# Reshaping a nanobody's loops against Cas2

The starting design is a 118-residue nanobody that rests all three of its binding loops, the CDRs, on the CRISPR-associated protein Cas2 from Roseobacteraceae. Every structure and change in binding described here is a computed prediction, unconfirmed by measurement.

Target sequence: MALFSITYDLVAEKDYDRLTDRLKELDTVKVQLSHWLLSADNSTIEVKDHLAGYIDEDDKLMVIEFSKKPAFTKAFQGTNNWLSRFF

Starting nanobody: QVQLVESGGGLVQPGGSLRLSCVDSRSTLRKYITNWYRQAPGKERELVAALAPGGSTNYADSVKGRFTISRDNAKNTVYLQMRDLKPEDTAVYYCNLGNPITGRESPWGQGTQVTVSS

Predicted structure:
Amino acid sequence: MALFSITYDLVAEKDYDRLTDRLKELDTVKVQLSHWLLSADNSTIEVKDHLAGYIDEDDKLMVIEFSKKPAFTKAFQGTNNWLSRFF
Amino acid sequence: QVQLVESGGGLVQPGGSLRLSCVDSRSTLRKYITNWYRQAPGKERELVAALAPGGSTNYADSVKGRFTISRDNAKNTVYLQMRDLKPEDTAVYYCNLGNPITGRESPWGQGTQVTVSS
């Protein structure tokens, strides 16, 4: 099982709901405005290809697998509880 | 190796209730779509209910309002609560896991028999 950091830049004031609604359906937590963490039994490429279907082609998406507990100054509520399932 | 075990089937009268269980000692069910299917003799296997990791549910029209799928994360168990059972609900019921990203599903187990008869 793997953990992923997901970041995105959506080019216009577009419907963020497609991507964020999909992320809410997975085992995720929103940690910053355009940054989510995901737990999945998938490759980084599988995750990227899947999420790319929920954004427009001129939008930006990055998926990074991580294995060590991230450090941060501030994150949205629920981040520590979500991370505690794995660290 | 995913080893799902279905249980809770049995013989029940029309209008009765049963609760089926789907458990796996190896996988955290919270990460997967959990599907309940059923197959009556001579019929194709059909999806009855699905529960996504985020908690959204989907039901076949024939069971909507009568069946409820749920997950207890502490017990790592998914339930199918069946109420107001009808003879046409008679089938072997199977659970499996779907990868929410690839759509790949786990192999079938033996299932649990539900028989609705007077």

Numbering is sequential along each chain, with no antibody scheme. In CDR1, Arg30 lies against the target's like-charged Arg85, Lys31 touches its Met1, and Tyr32 hydrogen-bonds to its Asp41. In CDR2, Pro53 and Gly54 meet the target's Leu26 and Glu25. In CDR3, Asn99 hydrogen-bonds to the target's Asp41 and Asn42, while Pro100 and Ile101 lean on its Leu26 and nearby helices.

Each trial makes substitutions in the nanobody, starting from the best design so far.

## Tryptophan in place of Lys31, lysine in place of Pro53

Do these substitutions make the nanobody less effective at binding Cas2? Yes, far less, by prediction. Lys31 touched the target's Met1 and Pro53 its Leu26, but the variant has no reliable placement. Either the bulky ring or the new charge could be responsible.

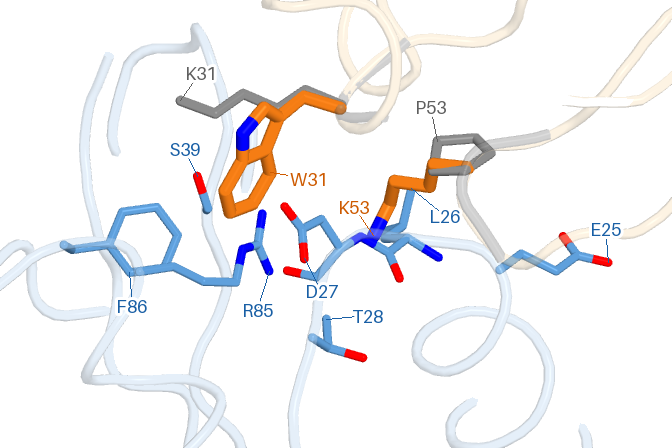
Trp31 and Lys53 overlaid on the earlier pose near the target's Leu26, Asp27 and Ser39, with old side chains gray, new ones orange and target residues blue. These views use one predicted model apiece and draw its polar contacts as dashes; only those that persist from model to model count as bonds in the text.

## Serine in place of Pro100

Is this variant a worse binder than the best design so far? Yes, it is predicted to be far worse. Proline rested on the target's Leu26 and hydrogen-bonded through its backbone to Arg22. With serine, the arrangement becomes uncertain, perhaps because the loop loses both stiffness and nonpolar surface.

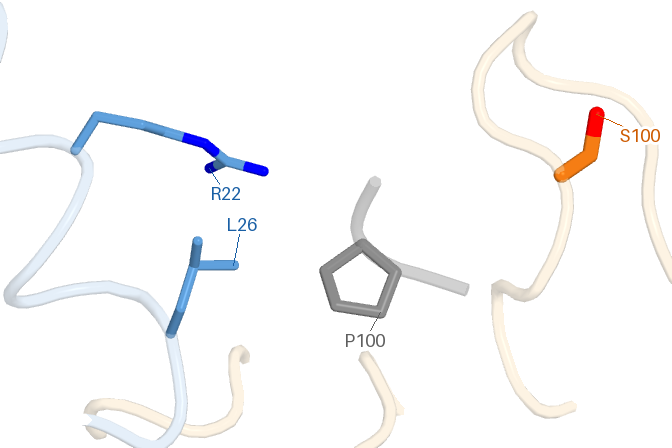
Serine in place of Pro100, overlaid on the earlier pose beside the target's Arg22 and Leu26.

## Histidine in place of Ile101

What does histidine here do to the strength of the complex? It weakens it greatly in the model. Isoleucine nestled among the target's Leu26, Asn42, Glu46 and His50, with a backbone hydrogen bond to His50. No clear pose remains, suggesting that a flat, polar ring suits this niche poorly.

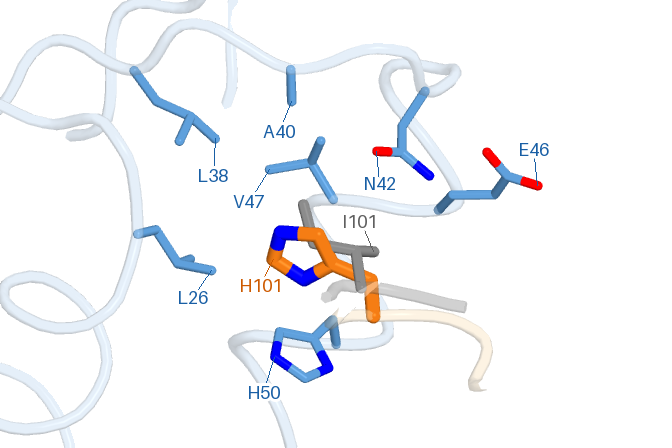
Histidine in place of Ile101, overlaid on the earlier pose among the target's Leu26, Asn42, Glu46 and His50.

## Leucine in place of Lys31

Does leucine make the nanobody less effective? Yes, predicted binding is far poorer. Leucine might seem a natural partner for the target's Met1, which lysine touched, yet the variant finds no dependable position. Nonpolar character alone apparently does not serve here.

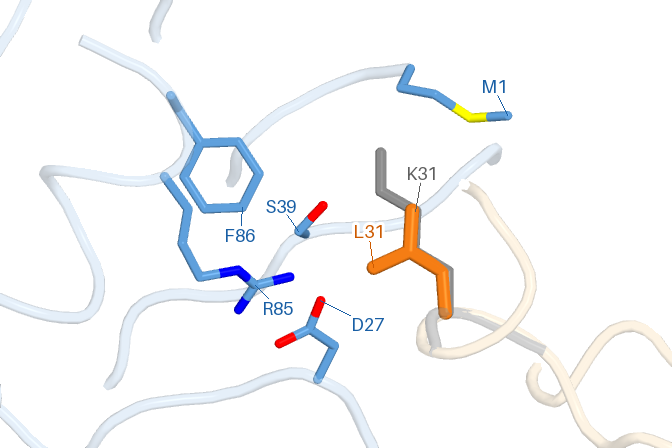
Leucine in place of Lys31, overlaid on the earlier pose near the target's Met1, Asp27 and Ser39.

## Asparagine in place of Gly54, tyrosine in place of Thr102

Is this double variant a worse binder? Yes, far worse, as computed. Gly54 bonded backbone to backbone with the target's Glu25, while Thr102 in CDR3 only grazed its Asn42 and Glu46. Both positions grow and the pose becomes unclear, with no way to apportion the loss.

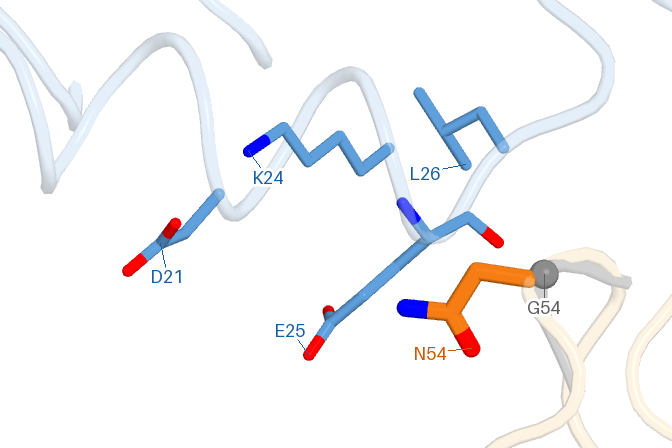
Asparagine in place of Gly54, overlaid on the earlier pose near the target's Lys24, Glu25 and Leu26.

## Leucine in place of Thr102

What does leucine do to the complex? It is predicted to weaken it sharply. Threonine merely brushed the target's Asn42 and Glu46, and the variant has no trustworthy pose. Such light contact does not explain so large a loss.

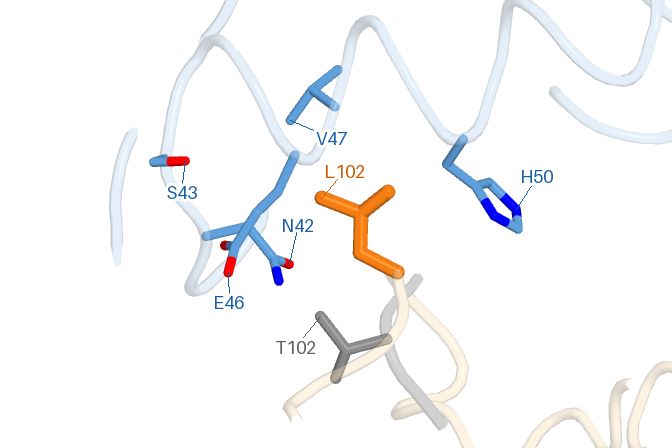
Leucine in place of Thr102, with the target's Asn42, Ser43 and Glu46.

## Tyrosine in place of Gly54

Does tyrosine leave the nanobody less effective? Yes, less effective in the prediction. Glycine's backbone bond to the target's Glu25 gives way to an uncertain arrangement. Having no side chain, glycine can approach closely and turn in ways tyrosine may struggle to match.

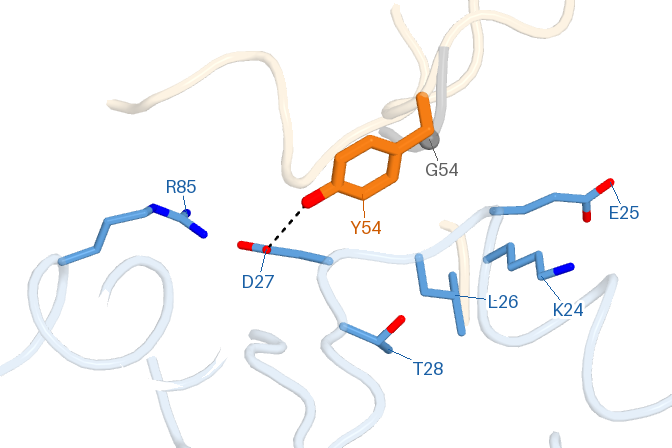
Tyrosine in place of Gly54, with the target's Lys24, Glu25, Leu26 and Asp27.

## Valine in place of Ala52, methionine in place of Ile101

Is this pair worse than the best design so far? Yes, its modelled binding is far worse. Ala52 in CDR2 skimmed the target's Glu25, and Ile101 sat between its Leu26 and His50. The variant cannot be placed with confidence. Flexible methionine may fill that niche less well, but neither substitution is isolated.

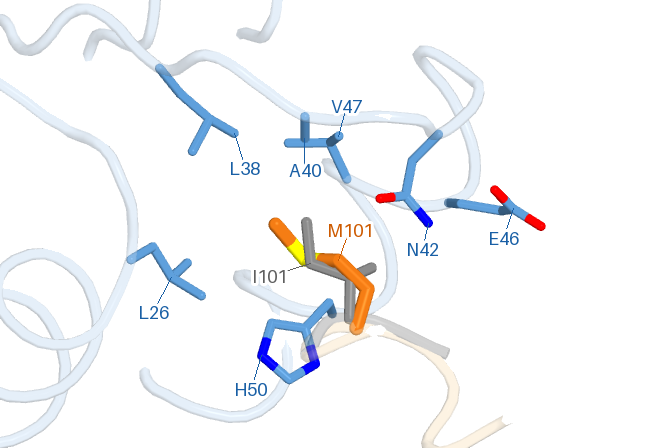
Methionine in place of Ile101, with the target's Leu26, Asn42, Glu46 and His50.

## Serine in place of Pro53

What does serine here do to the strength of the complex? It weakens it, according to the model. Proline's ring lay against the target's Leu26, and without it no convincing pose emerges. Serine probably offers too little nonpolar surface or rigidity.

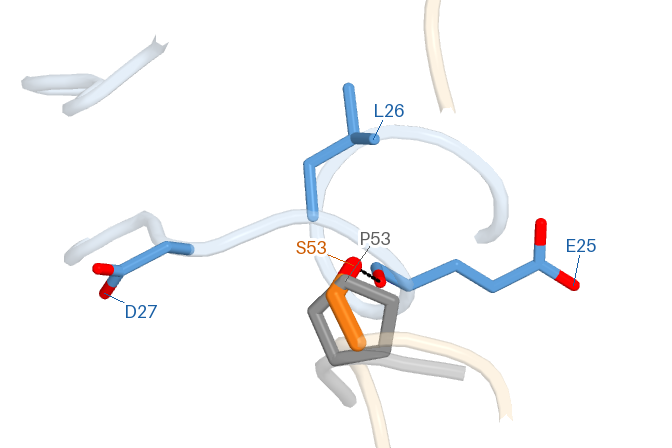
Serine in place of Pro53, with the target's Glu25, Leu26 and Asp27.

## Serine in place of Gly54

Does serine make the nanobody less effective? Yes, predicted binding falls. Where glycine bonded to the backbone of the target's Glu25, the serine variant has no settled placement. Even a small side chain seems to disturb this spot.

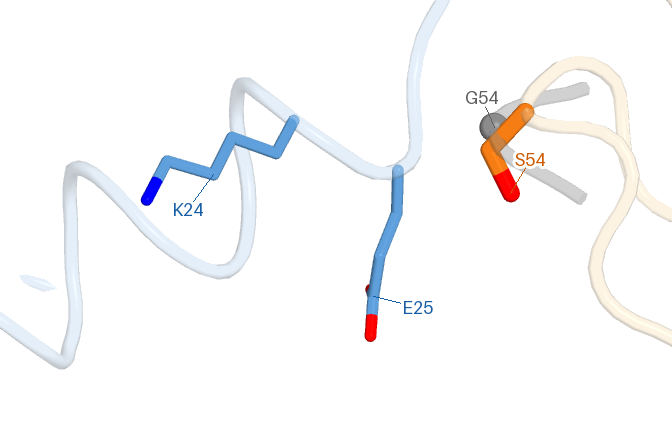
Serine in place of Gly54, with the target's Lys24 and Glu25.

## Asparagine in place of Lys31

Is this variant a worse binder? No, it is predicted to be better, and it becomes the best design so far. Lysine only leaned on the target's Met1, whereas asparagine hydrogen-bonds to its Asp27 and to both the side chain and backbone of its Ser39. The nanobody's Tyr32 also settles against the target's Asp41. A short polar group seems to satisfy partners that leucine could not.

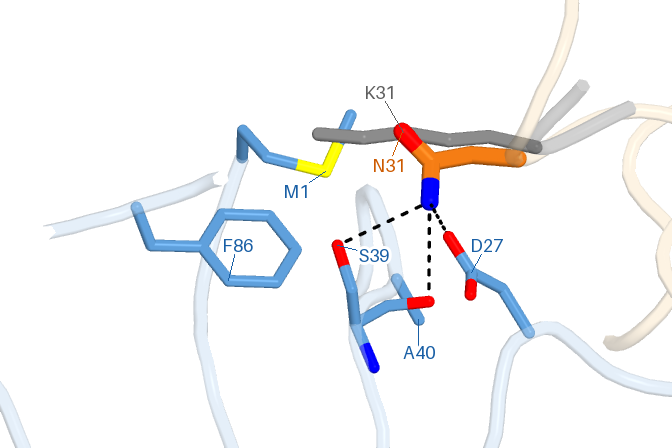
Asparagine in place of Lys31, with the target's Met1, Asp27 and Ser39.

## Tyrosine in place of Ser56

What does tyrosine here do to the complex? Nothing notable is predicted. Neither residue keeps steady contact with Cas2 at this CDR2 position, which probably explains the indifference. Ser56 stays.

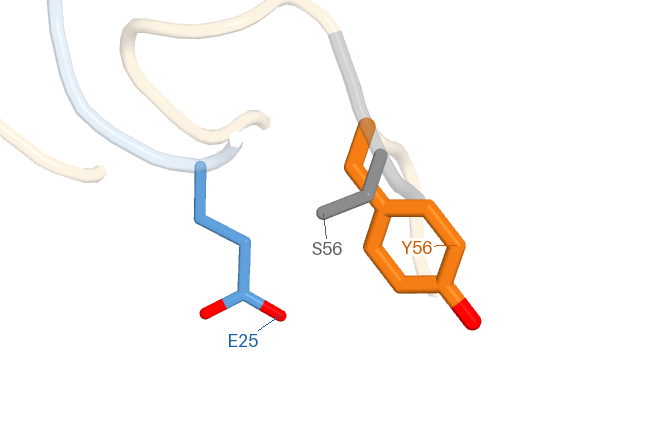
Tyrosine in place of Ser56, with the target's Glu25.

## Leucine in place of Ala52

Does leucine render the nanobody less effective? No, it is computed to be more effective, and leucine joins Asn31 in the best design so far. Alanine scarcely reached the target's Glu25, but leucine rests against it. Glutamate has a nonpolar stem beneath its charge, which a longer side chain can plausibly cover.

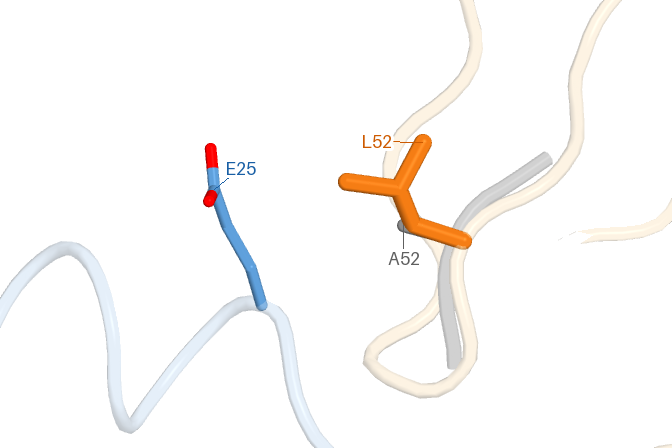
Leucine in place of Ala52, with the target's Glu25.

## Aspartate in place of Gly54

Is the aspartate variant worse than the best design so far? Yes, far worse in the prediction. Aspartate presses against the target's Glu25 without glycine's backbone bond. Leu52 loses the target's Glu25 and Pro53 its Asp27, although Asn31's bond to Asp27, which varies between models, appears here. Repulsion between the acids may compound the cost of adding a side chain.

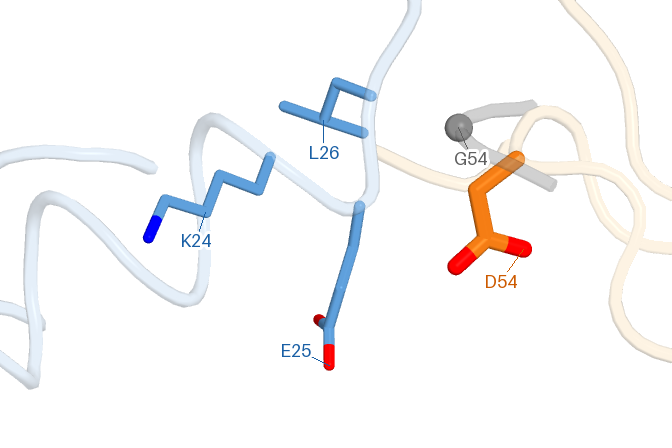
Aspartate in place of Gly54, with the target's Lys24, Glu25 and Leu26.

## Serine in place of Asn31, isoleucine in place of Leu52

What does this pair do to the strength of the complex? It is predicted to strengthen it, and both substitutions are carried forward. Serine, like asparagine, hydrogen-bonds to the target's Ser39, and it also bonds to Asp27 and touches Met1. Isoleucine keeps leucine's contact with the target's Glu25.

Nearby, Arg30 gains a salt bridge to the target's Asp27, and Tyr32 reaches its Met1. In CDR3, Ile101 and Thr102 lose contact with the target's Glu46, and Ile101 loses its bond to His50. Closer seating of CDR1 may outweigh those losses, though neither substitution can be credited alone.

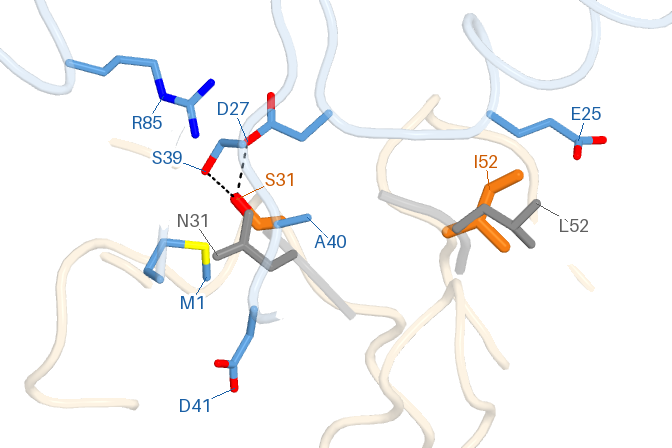
Serine in place of Asn31 and isoleucine in place of Leu52, with the target's Met1, Glu25, Asp27 and Ser39.

## Glycine in place of Ser31, tryptophan in place of Gly54

Do these substitutions make the nanobody less effective? Yes, far less, as modelled. Gly31 lacks serine's hydrogen bonds and only brushes the target's Asp27. Trp54 lies on the target's Glu25 and Leu26 without the backbone bond, while Ile52 and Pro53 lose their contacts. Ile101 recovers contacts with the target's Leu26, Glu46 and His50, apparently too little compensation. Either substitution could drive the loss.

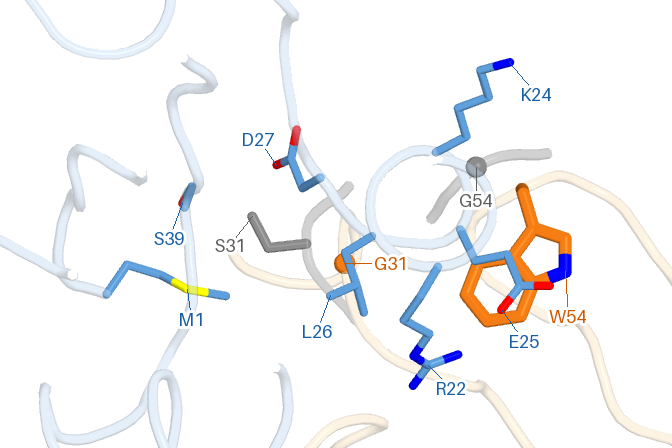
Glycine in place of Ser31 and tryptophan in place of Gly54, with the target's Glu25, Leu26, Asp27 and Ser39.

## Histidine in place of Ile52, glutamine in place of Gly54

Is this variant worse than the best design so far? Yes, it is predicted to be worse. Histidine gives up isoleucine's hold on the target's Glu25. Glutamine touches the target's Lys24 and Glu25 and hydrogen-bonds to the backbone of its Leu26 and Thr28, while Ile101 regains Leu26. These gains seemingly cannot replace glycine's backbone bond and the lost packing, though the two substitutions' effects cannot be separated.

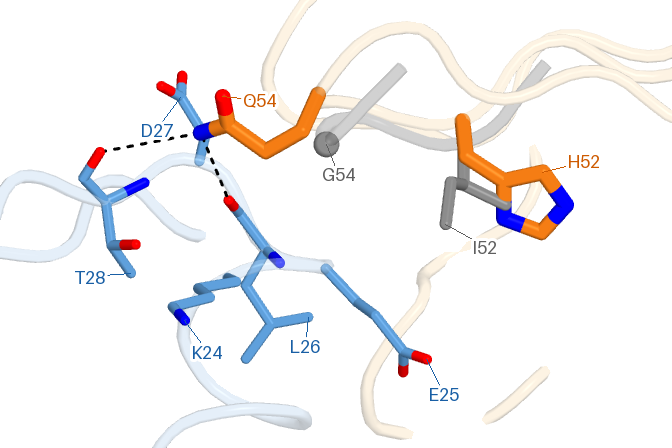
Histidine in place of Ile52 and glutamine in place of Gly54, with the target's Lys24, Glu25, Leu26 and Thr28.

## The resulting design

The best design overall has serine in place of Lys31 and isoleucine in place of Ala52. It is predicted to bind far better than the start, with a confidently modelled interface.

Final nanobody: QVQLVESGGGLVQPGGSLRLSCVDSRSTLRSYITNWYRQAPGKERELVAALIPGGSTNYADSVKGRFTISRDNAKNTVYLQMRDLKPEDTAVYYCNLGNPITGRESPWGQGTQVTVSS

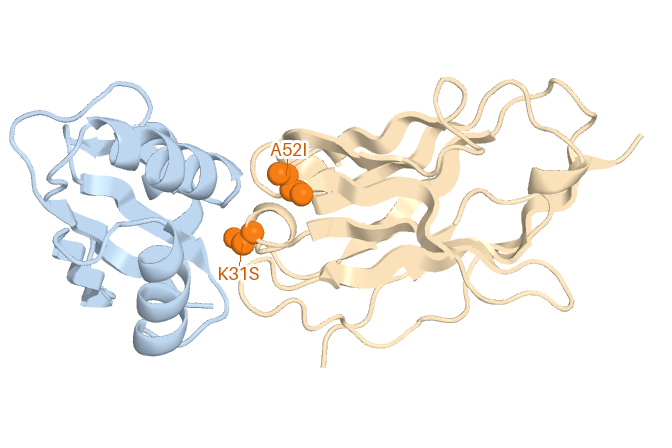
The whole final complex, with Cas2 pale blue, the nanobody pale orange and the side chains that differ from the start as orange spheres.

## What Cas2 wants from a binder

In CDR1, the predictions favor a short polar side chain at position 31, serine or asparagine, to hydrogen-bond with the target's Asp27 and Ser39. Leucine there fares badly. Alongside it, Arg30 pairs with the target's Asp27, and Tyr32 engages its Met1 and Asp41.

In CDR2, they favor leucine or isoleucine at position 52 against the target's Glu25, proline at 53 against its Leu26, and glycine at 54 for the backbone bond. Every variant that replaces Gly54 is predicted to bind worse, and an acid there is especially costly.

In CDR3, Asn99, which is never varied, bonds to the target's Asp41 and Asn42. The predictions favor keeping Pro100 against its Leu26 and Ile101 against its Asn42 and His50, avoiding the polar replacements tried at both, and leaving Thr102 without added bulk.